Designing a minibinder against an archease domain-containing protein

An arginine on one of the target's helices, flanked by glutamates and a tyrosine, marks the site. The target is an archease domain-containing protein from Bacteria division TA06, possibly just one domain of it. All structures and binding effects here are computed rather than measured, and may be mistaken.

Target sequence: MGSYEVLEHTADLSLTIHGTTLEDLFATAARAMFECLVDIGSISASVEMDIHVVNGDEGVEELLVEWLRELLYRLATDEMLFCRFDIGRLSDREVVARCAGELVDPERHRLRTEIKSVTYHDLEVRQEPRGWVAHVLFDI

Starting binder, 66 residues: GKKYRRIYYEAITLNLEKGEFELEERSYEVPASKEEDYLEHAELINEKGIERTLRYKDIYEKRAAQ

Structure prediction before any mutation:
Amino acid sequence: MGSYEVLEHTADLSLTIHGTTLEDLFATAARAMFECLVDIGSISASVEMDIHVVNGDEGVEELLVEWLRELLYRLATDEMLFCRFDIGRLSDREVVARCAGELVDPERHRLRTEIKSVTYHDLEVRQEPRGWVAHVLFDI
Amino acid sequence: GKKYRRIYYEAITLNLEKGEFELEERSYEVPASKEEDYLEHAELINEKGIERTLRYKDIYEKRAAQ
Repeated sequence: MGSYEVLEHTADLSLTIHGTTLEDLFATAARAMFECLVDIGSISASVEMDIHVVNGDEGVEELLVEWLRELLYRLATDEMLFCRFDIGRLSDREVVARCAGELVDPERHRLRTEIKSVTYHDLEVRQEPRGWVAHVLFDI
Repeated sequence: GKKYRRIYYEAITLNLEKGEFELEERSYEVPASKEEDYLEHAELINEKGIERTLRYKDIYEKRAAQ
């Protein structure tokens, strides 16, 4: 009987994200990212943290990447898992948000996959008649 | 075009079969103006990852044995 092994050395995760406003788009992108990492329903919104991202003159696409990267950075360095994302201020240069979640508890939180980076590959944010759409690719 | 720089760094990961930390070369594009900040981020991520892995070593080893 033969066998096989699936190797995932160049795997990417491509998301299309929809929001009714740009703020909703950014919050939805963050939620989608954490849903890839863990069962988001396992995260208690017991700790709140202010998140402030400034993205020079690069524009809204780059700001979305910096926003997602900041949240991953907080997971890696502070062990914070987020499940709620309240965008307070958003422009093409700045995101100010209050996020909620909790510290990783290895007994309750089973991290599924690692996101190695949020990439610029085919990155797009556009406004449509019914809201906003983004395309983002994660390197996993 | 855009002013991006590809940074290269070594990520420190735990090999659960050997019980040893290993180095994995990684790269991704960052804004050129933030290259130094991202390299500093990578260093801190490695440092915290080692601490966390050692703190939770028994949990990780049990999961690998299953």

Each mutant is made from the baseline, the best design so far, and compared with it. Substitutions are always in the binder.

1. True or false: the mutant with E29->L and L44->F is predicted to outperform the baseline. False, it falls far short. On the second strand, E29 hydrogen-bonds through its backbone to target R69 and rests on target Y120, whereas leucine only grazes Y120. On the helix, F44 extends leucine's contact with target T77 to Y73 and A76. The binder shifts, gaining links to target D139 but losing those from Y4 to target E62 and E24 to target K116. Either substitution could be responsible.

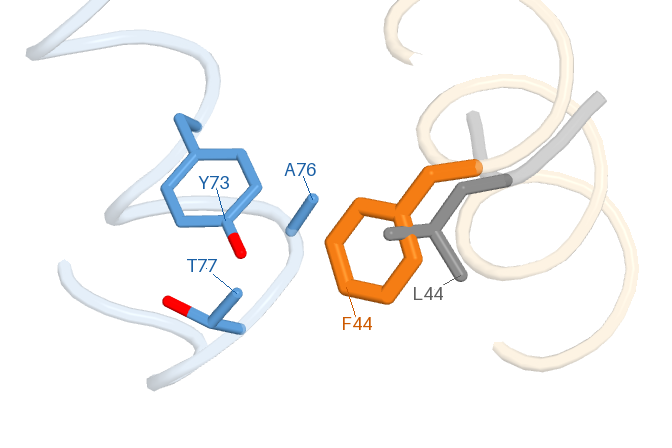
L44->F beside target Y73, A76 and T77, with the old binder laid onto the new pose, the old side chain gray, the new one orange and target residues blue. In every panel, a dashed line is a polar contact in that particular model; the discussion ignores those that don't recur across predictions.

2. How do T13->S and G49->A affect the computed favourability of binding? It is essentially unaffected. Neither position 13, on the first strand, nor position 49, on the helix, touches the target steadily before or after, which probably explains the tie. The baseline stays.

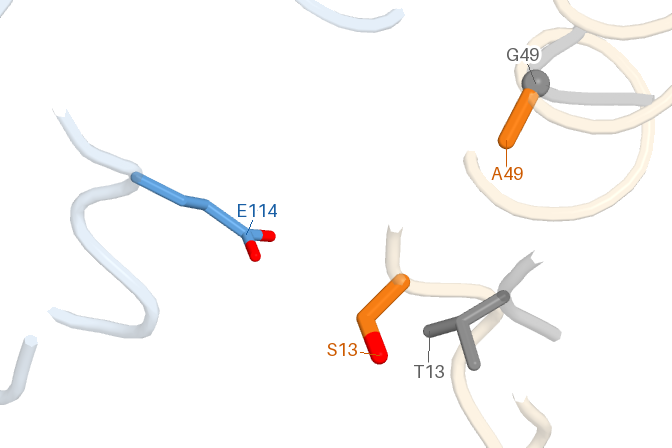
T13->S and G49->A, shown with target E114.

3. Is predicted binding increased, decreased or unchanged by R55->M and R63->S? Greatly decreased. On the helix, R55 forms a salt bridge with target E79, while R63 hydrogen-bonds to the backbone of target P106 and lies against the like-charged target R110. Neither replacement keeps a steady contact. Binder R52 takes up a bridge to E79, but that apparently cannot make up for loosening this end of the helix.

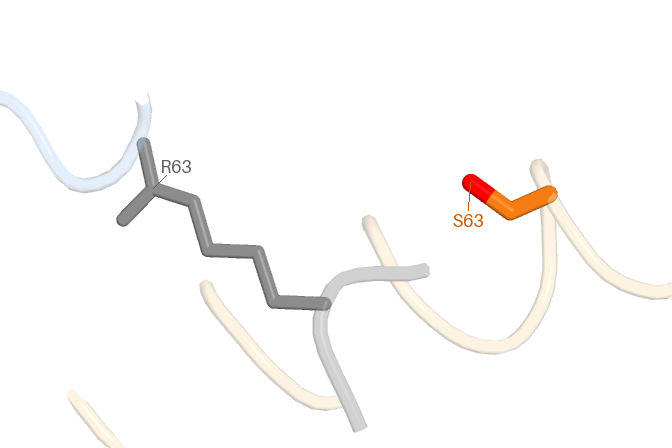
R63->S, with the old binder laid onto the new pose and no target residue near enough to draw.

4. Is complex formation predicted to be favoured or disfavoured by H41->F and I45->Y? Disfavoured. In the helix, H41 rests on target Y73, and I45 on target Y73 and A76. F41 spreads across Y73, A76 and T77, while Y45 keeps A76, leaves Y73 and hydrogen-bonds to target E114. The added contacts do not explain the decline, though two larger rings may fit this surface awkwardly.

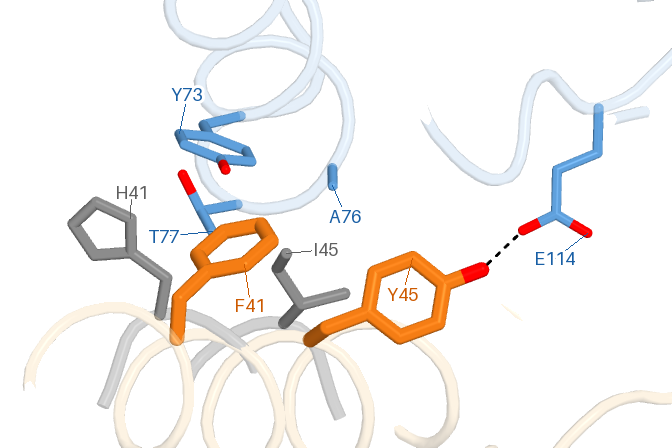
I45->Y and H41->F among target Y73, A76, T77 and E114.

5. What do K2->N and V30->W do to predicted recognition of the target? Recognition suffers badly. K2, in the opening loop, has no steady contact, and V30, on the second strand, only brushes target R69 and Y120. The mutant cannot be placed reliably on the target, so its contacts are unknown. Tryptophan may be too bulky here, but that is a guess.

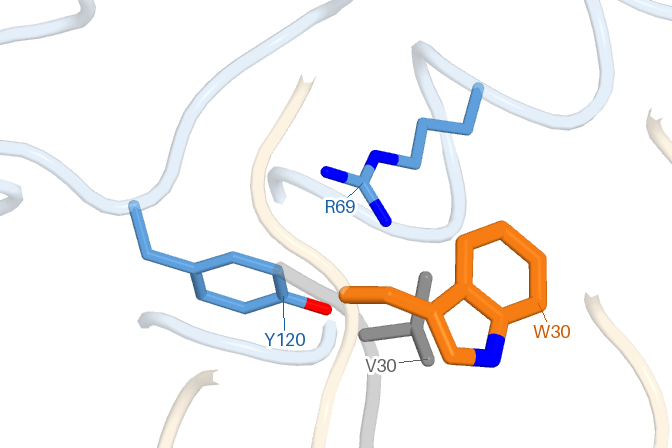
V30->W, shown with target R69 and Y120.

6. With Y28->M and H41->R, would the binder be expected to hold the target more firmly? Yes, more firmly. On the second strand, methionine lies against target R69 and S117 just as tyrosine does. On the helix, arginine keeps histidine's contact with target Y73 and adds a salt bridge to target E70. That long, positive side chain is a plausible source of the gain, although flexible methionine may also fit better. Both substitutions enter the baseline.

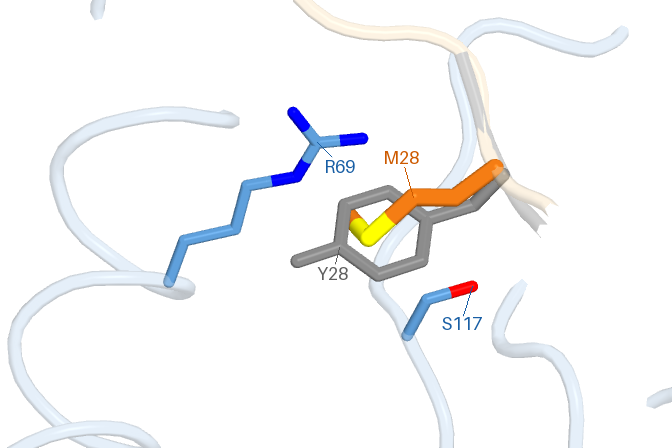
Y28->M next to target R69 and S117.

7. True or false: N15->S with R26->L is predicted to beat the baseline. False, the two roughly tie. Position 15, on the first strand, stays out of contact. On the second strand, R26 pairs with target E114 but also presses against the positive target K116. Leucine keeps the K116 contact and sheds both the attraction and the repulsion, which may cancel. New contacts nearby, including binder L16 on target L111, bring no net gain, and the baseline stands.

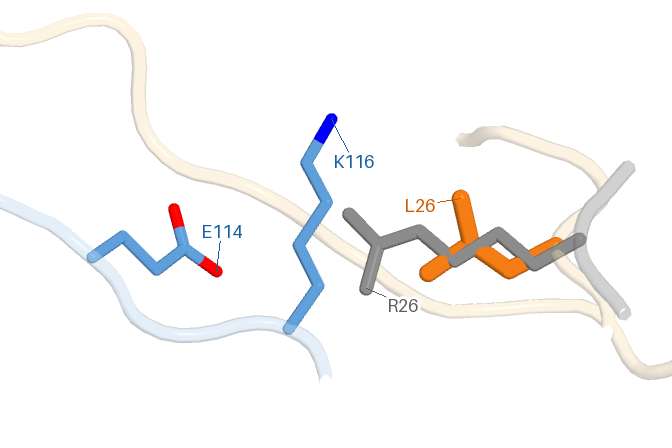
R26->L beside target E114 and K116.

8. How does the modelled favourability of binding respond to K3->R and P31->L? It hardly moves. Loop residue K3 only grazes target E58, whereas arginine hydrogen-bonds to its backbone and forms a salt bridge with target E62. On the second strand, leucine turns proline's glancing contacts into packing against target E58, E62, E66 and Y120. However, binder K34 loses its bridge to E66 and binder E29 leaves Y120, perhaps offsetting the gains. Neither substitution is kept.

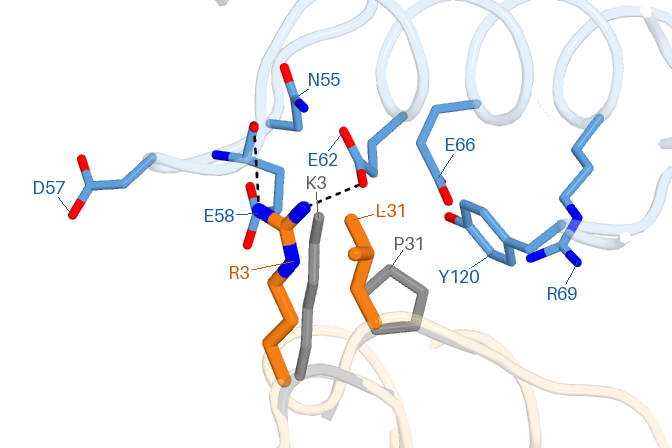
P31->L and K3->R among target residues including E58, E62, E66, R69 and Y120.

9. Do Y4->F and N15->D increase predicted binding, decrease it or leave it unchanged? They leave it about unchanged. Both sit on the first strand. Phenylalanine rests on target Y120 as tyrosine does, suggesting that the ring matters more than its hydroxyl. Position 15 again makes no steady contact, and the baseline is retained.

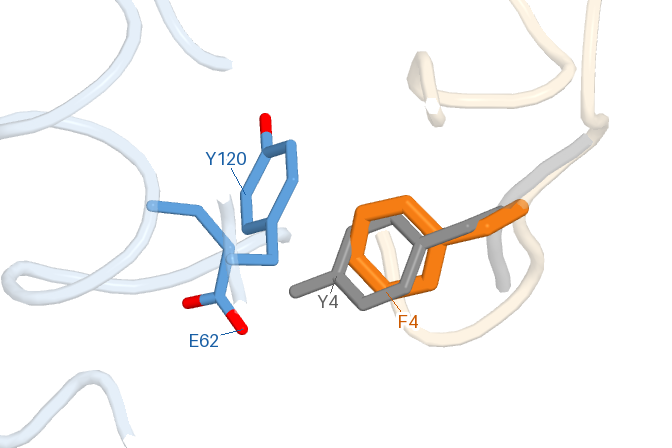
Y4->F with target E62 and Y120.

10. Do M28->W and R63->A favour or disfavour the modelled complex? They disfavour it. Tryptophan keeps methionine's contact with target R69 but loses target S117. Alanine gives up arginine's hydrogen bond to the backbone of target P106, and binder I59 also slips off P106. Binder K34 loses its bridge to target E66 as well. With both strand and helix affected, the cost cannot be assigned to one substitution.

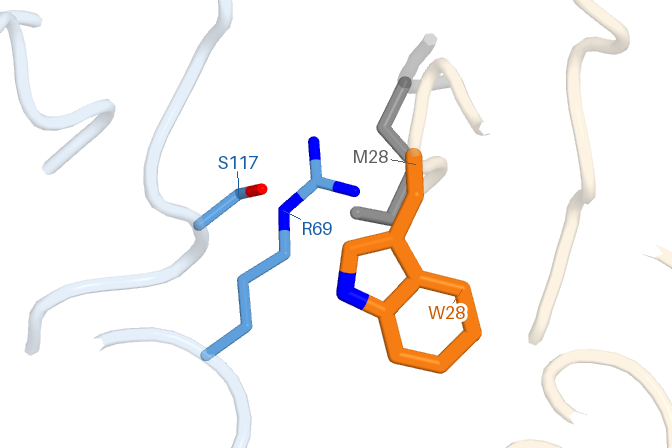
M28->W beside target R69 and S117.

11. What is the expected effect of T13->S and R63->L on how well the binder recognises the target? Recognition improves. Serine only skims target E114. Leucine trades arginine's hydrogen bond to target P106 for packing against P106, E107 and R110, plus a backbone hydrogen bond to R110. Binder Y60 also settles on P106, and binder L16 on target L111 and T113. An uncharged, hydrophobic side chain plausibly suits this loop's proline and positive arginine. Since T13->S is also part of the tie in mutant 2, leucine is the likelier cause. Both join the baseline.

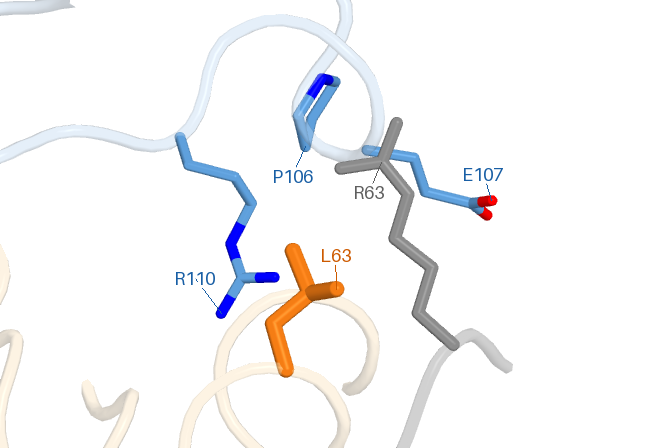
R63->L against target P106, E107 and R110, with the old binder laid onto the new pose.

12. Would L16->K and M28->F give a firmer predicted hold on the target? No, a much weaker one. Loop residue L16 lies on target L111 and T113, while lysine finds no steady partner, and binder L63 comes away from target P106. Phenylalanine keeps methionine's contacts with target R69 and S117. The contacts therefore point toward the charge placed at a hydrophobic spot, though M28->F may contribute.

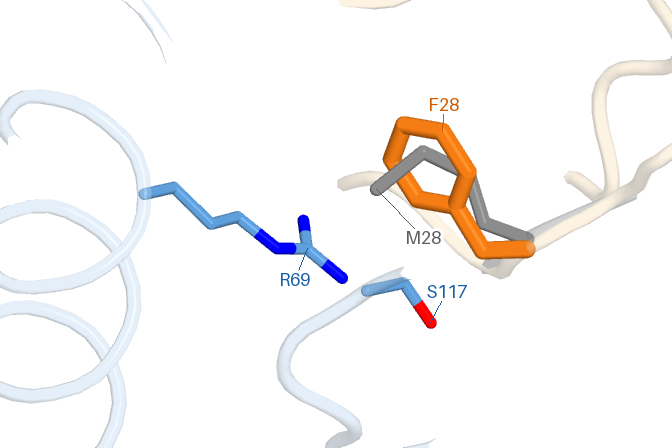
M28->F next to target R69 and S117.

13. True or false: the mutant carrying L14->F and E17->K should outperform the baseline in the predictions. False, it underperforms. L14, on the first strand, lightly touches target L111 and E114, while phenylalanine has no steady contact. Loop position 17 has none either way. The damage appears indirect: binder L16 leaves target L111, L63 leaves target P106, and Y56 loses its hydrogen bond to target E79.

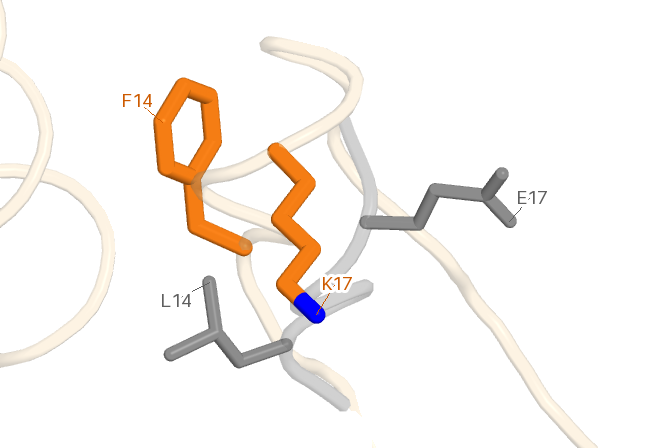
L14->F and E17->K, with the old binder laid onto the new pose and no target residue within drawing range.

14. How do L16->K and R26->W change the computed favourability of binding? It drops sharply. Lysine hydrogen-bonds to the backbone of target R112 but loses leucine's packing on target L111 and T113, and binder L63 again leaves target P106. Tryptophan stays on target K116 without arginine's bridge to target E114. Mutant 7 tolerates losing that bridge, and both L16->K mutants fare very poorly, so suspicion falls on the lysine, although it is never tested alone.

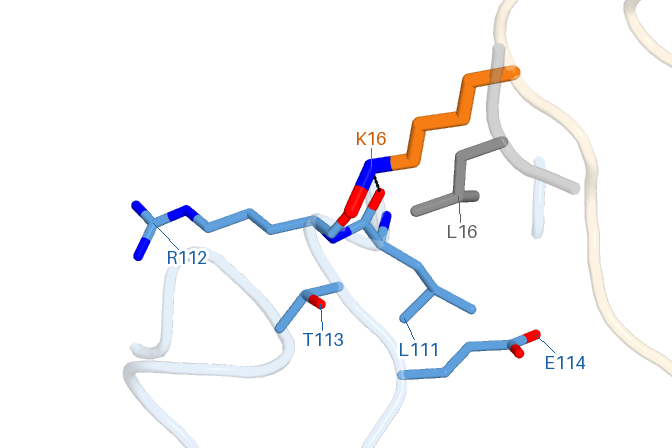
L16->K beside target L111, R112, T113 and E114.

15. Is modelled binding increased, decreased or unchanged by Y56->V and L63->Q? Markedly decreased. On the helix, Y56 hydrogen-bonds to target E79 and rests on target P106, while L63 covers P106, E107 and R110. Neither the shorter valine nor the polar glutamine keeps a steady contact. Binder I59 and L16 lose packing too, suggesting that the residues around this target loop support one another.

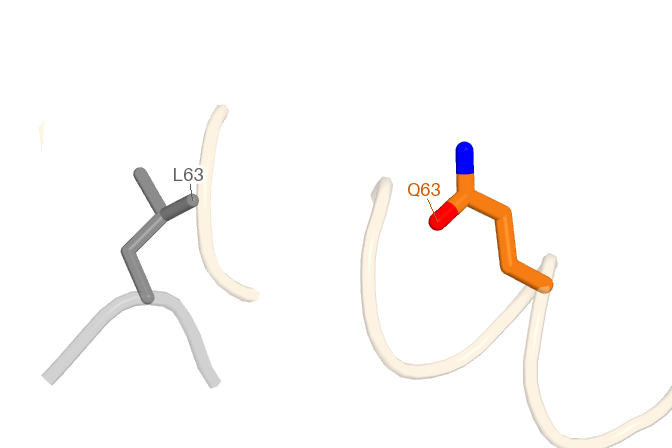
L63->Q, with the old binder laid onto the new pose and no target residue close enough to show.

16. Is complex formation expected to be favoured or disfavoured by S13->D and I59->M? Disfavoured. Aspartate loses serine's faint contact with target E114, possibly through repulsion between like charges. On the helix, methionine keeps target P106 but lacks isoleucine's contact with target E107. Binder Y60 leaves P106, and L16 leaves target L111 and T113. Either substitution could be unsettling this cluster.

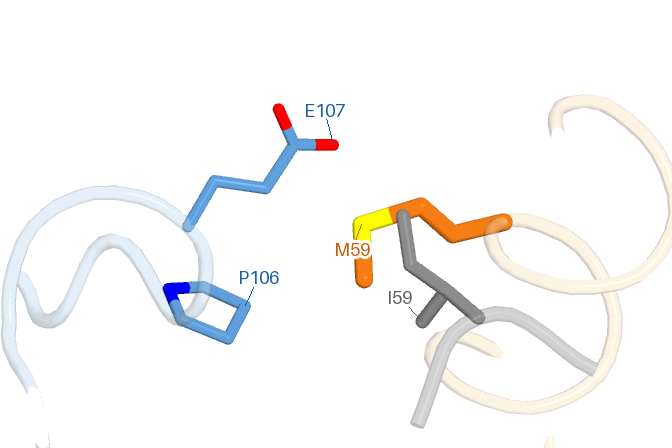
I59->M near target P106 and E107, with the old binder laid onto the new pose.

17. How does predicted recognition fare with V30->F and K48->F? It suffers. F30 merely brushes target R69 and Y120, as valine does, and helix residue F48 rests on target T77, as lysine does. The rings gain no partners, while binder M28 leaves target S117, E29 leaves Y120 and L44 leaves T77. Their bulk may displace neighbours, and new contacts with target E58 do not compensate.

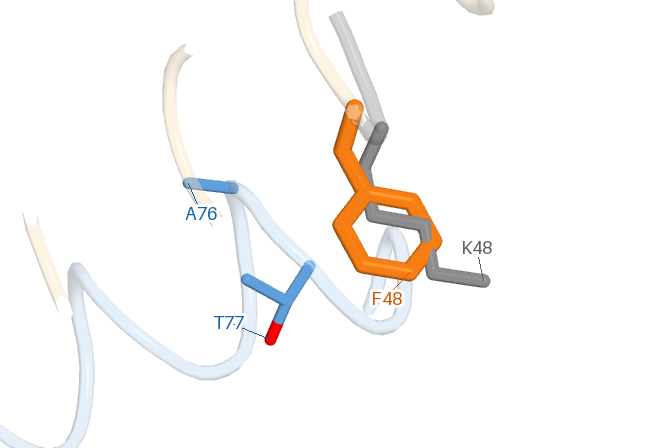
K48->F beside target A76 and T77.

18. With K3->E and R55->Q, would the binder be predicted to grip more firmly? No, about as firmly as before. In this baseline K3 forms a salt bridge with target E62, and R55 with target E79. Both bridges disappear, but binder K2 takes over E62 and binder R52 pairs with E79. These stand-ins probably explain the tie, and the baseline is unchanged.

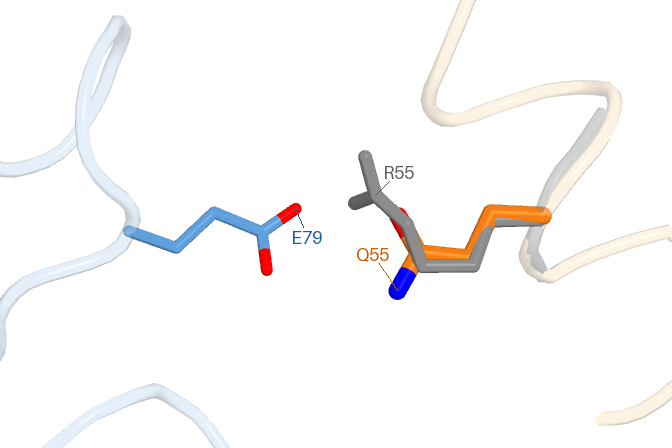
R55->Q next to target E79.

The best design overall is mutant 11, which carries T13->S, Y28->M, H41->R and R63->L. It is predicted to bind far better than the starting design, with a confidently modelled interface.

Final binder: GKKYRRIYYEAISLNLEKGEFELEERSMEVPASKEEDYLERAELINEKGIERTLRYKDIYEKLAAQ

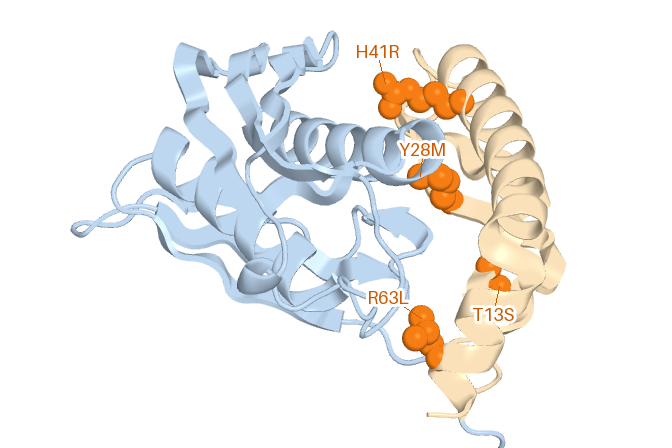
The whole final complex, with the target pale blue, the binder pale orange and side chains that differ from the start as orange spheres.

The predictions favour hydrophobic cover for the target loop from P106 to T113. Binder Y56, I59, Y60 and L63 gather around target P106, while L16 lies on target L111 and T113. Leucine is the preferred residue at 63, where mutants with serine, alanine or glutamine all lose ground. Lysine at 16 is best avoided.

Along the target's helical face, the predictions favour arginine at binder 41, reaching target E70 and Y73, with aliphatic L44 and I45 against target Y73, A76 and T77. Binder M28, the backbone of E29 and Y38 meet target R69, and an aromatic ring at binder 4 rests on target Y120. Mutants that add larger rings at 14, 26, 28, 30, 41, 44, 45 or 48 all do worse, though always alongside another substitution.

Finally, the favoured designs offer positive side chains near target E62 and E79, but the exact donor seems flexible: binder 2 or 3 for the first, and 52 or 55 for the second. Preserving the fit around the P106 loop appears to matter more than keeping either particular salt bridge.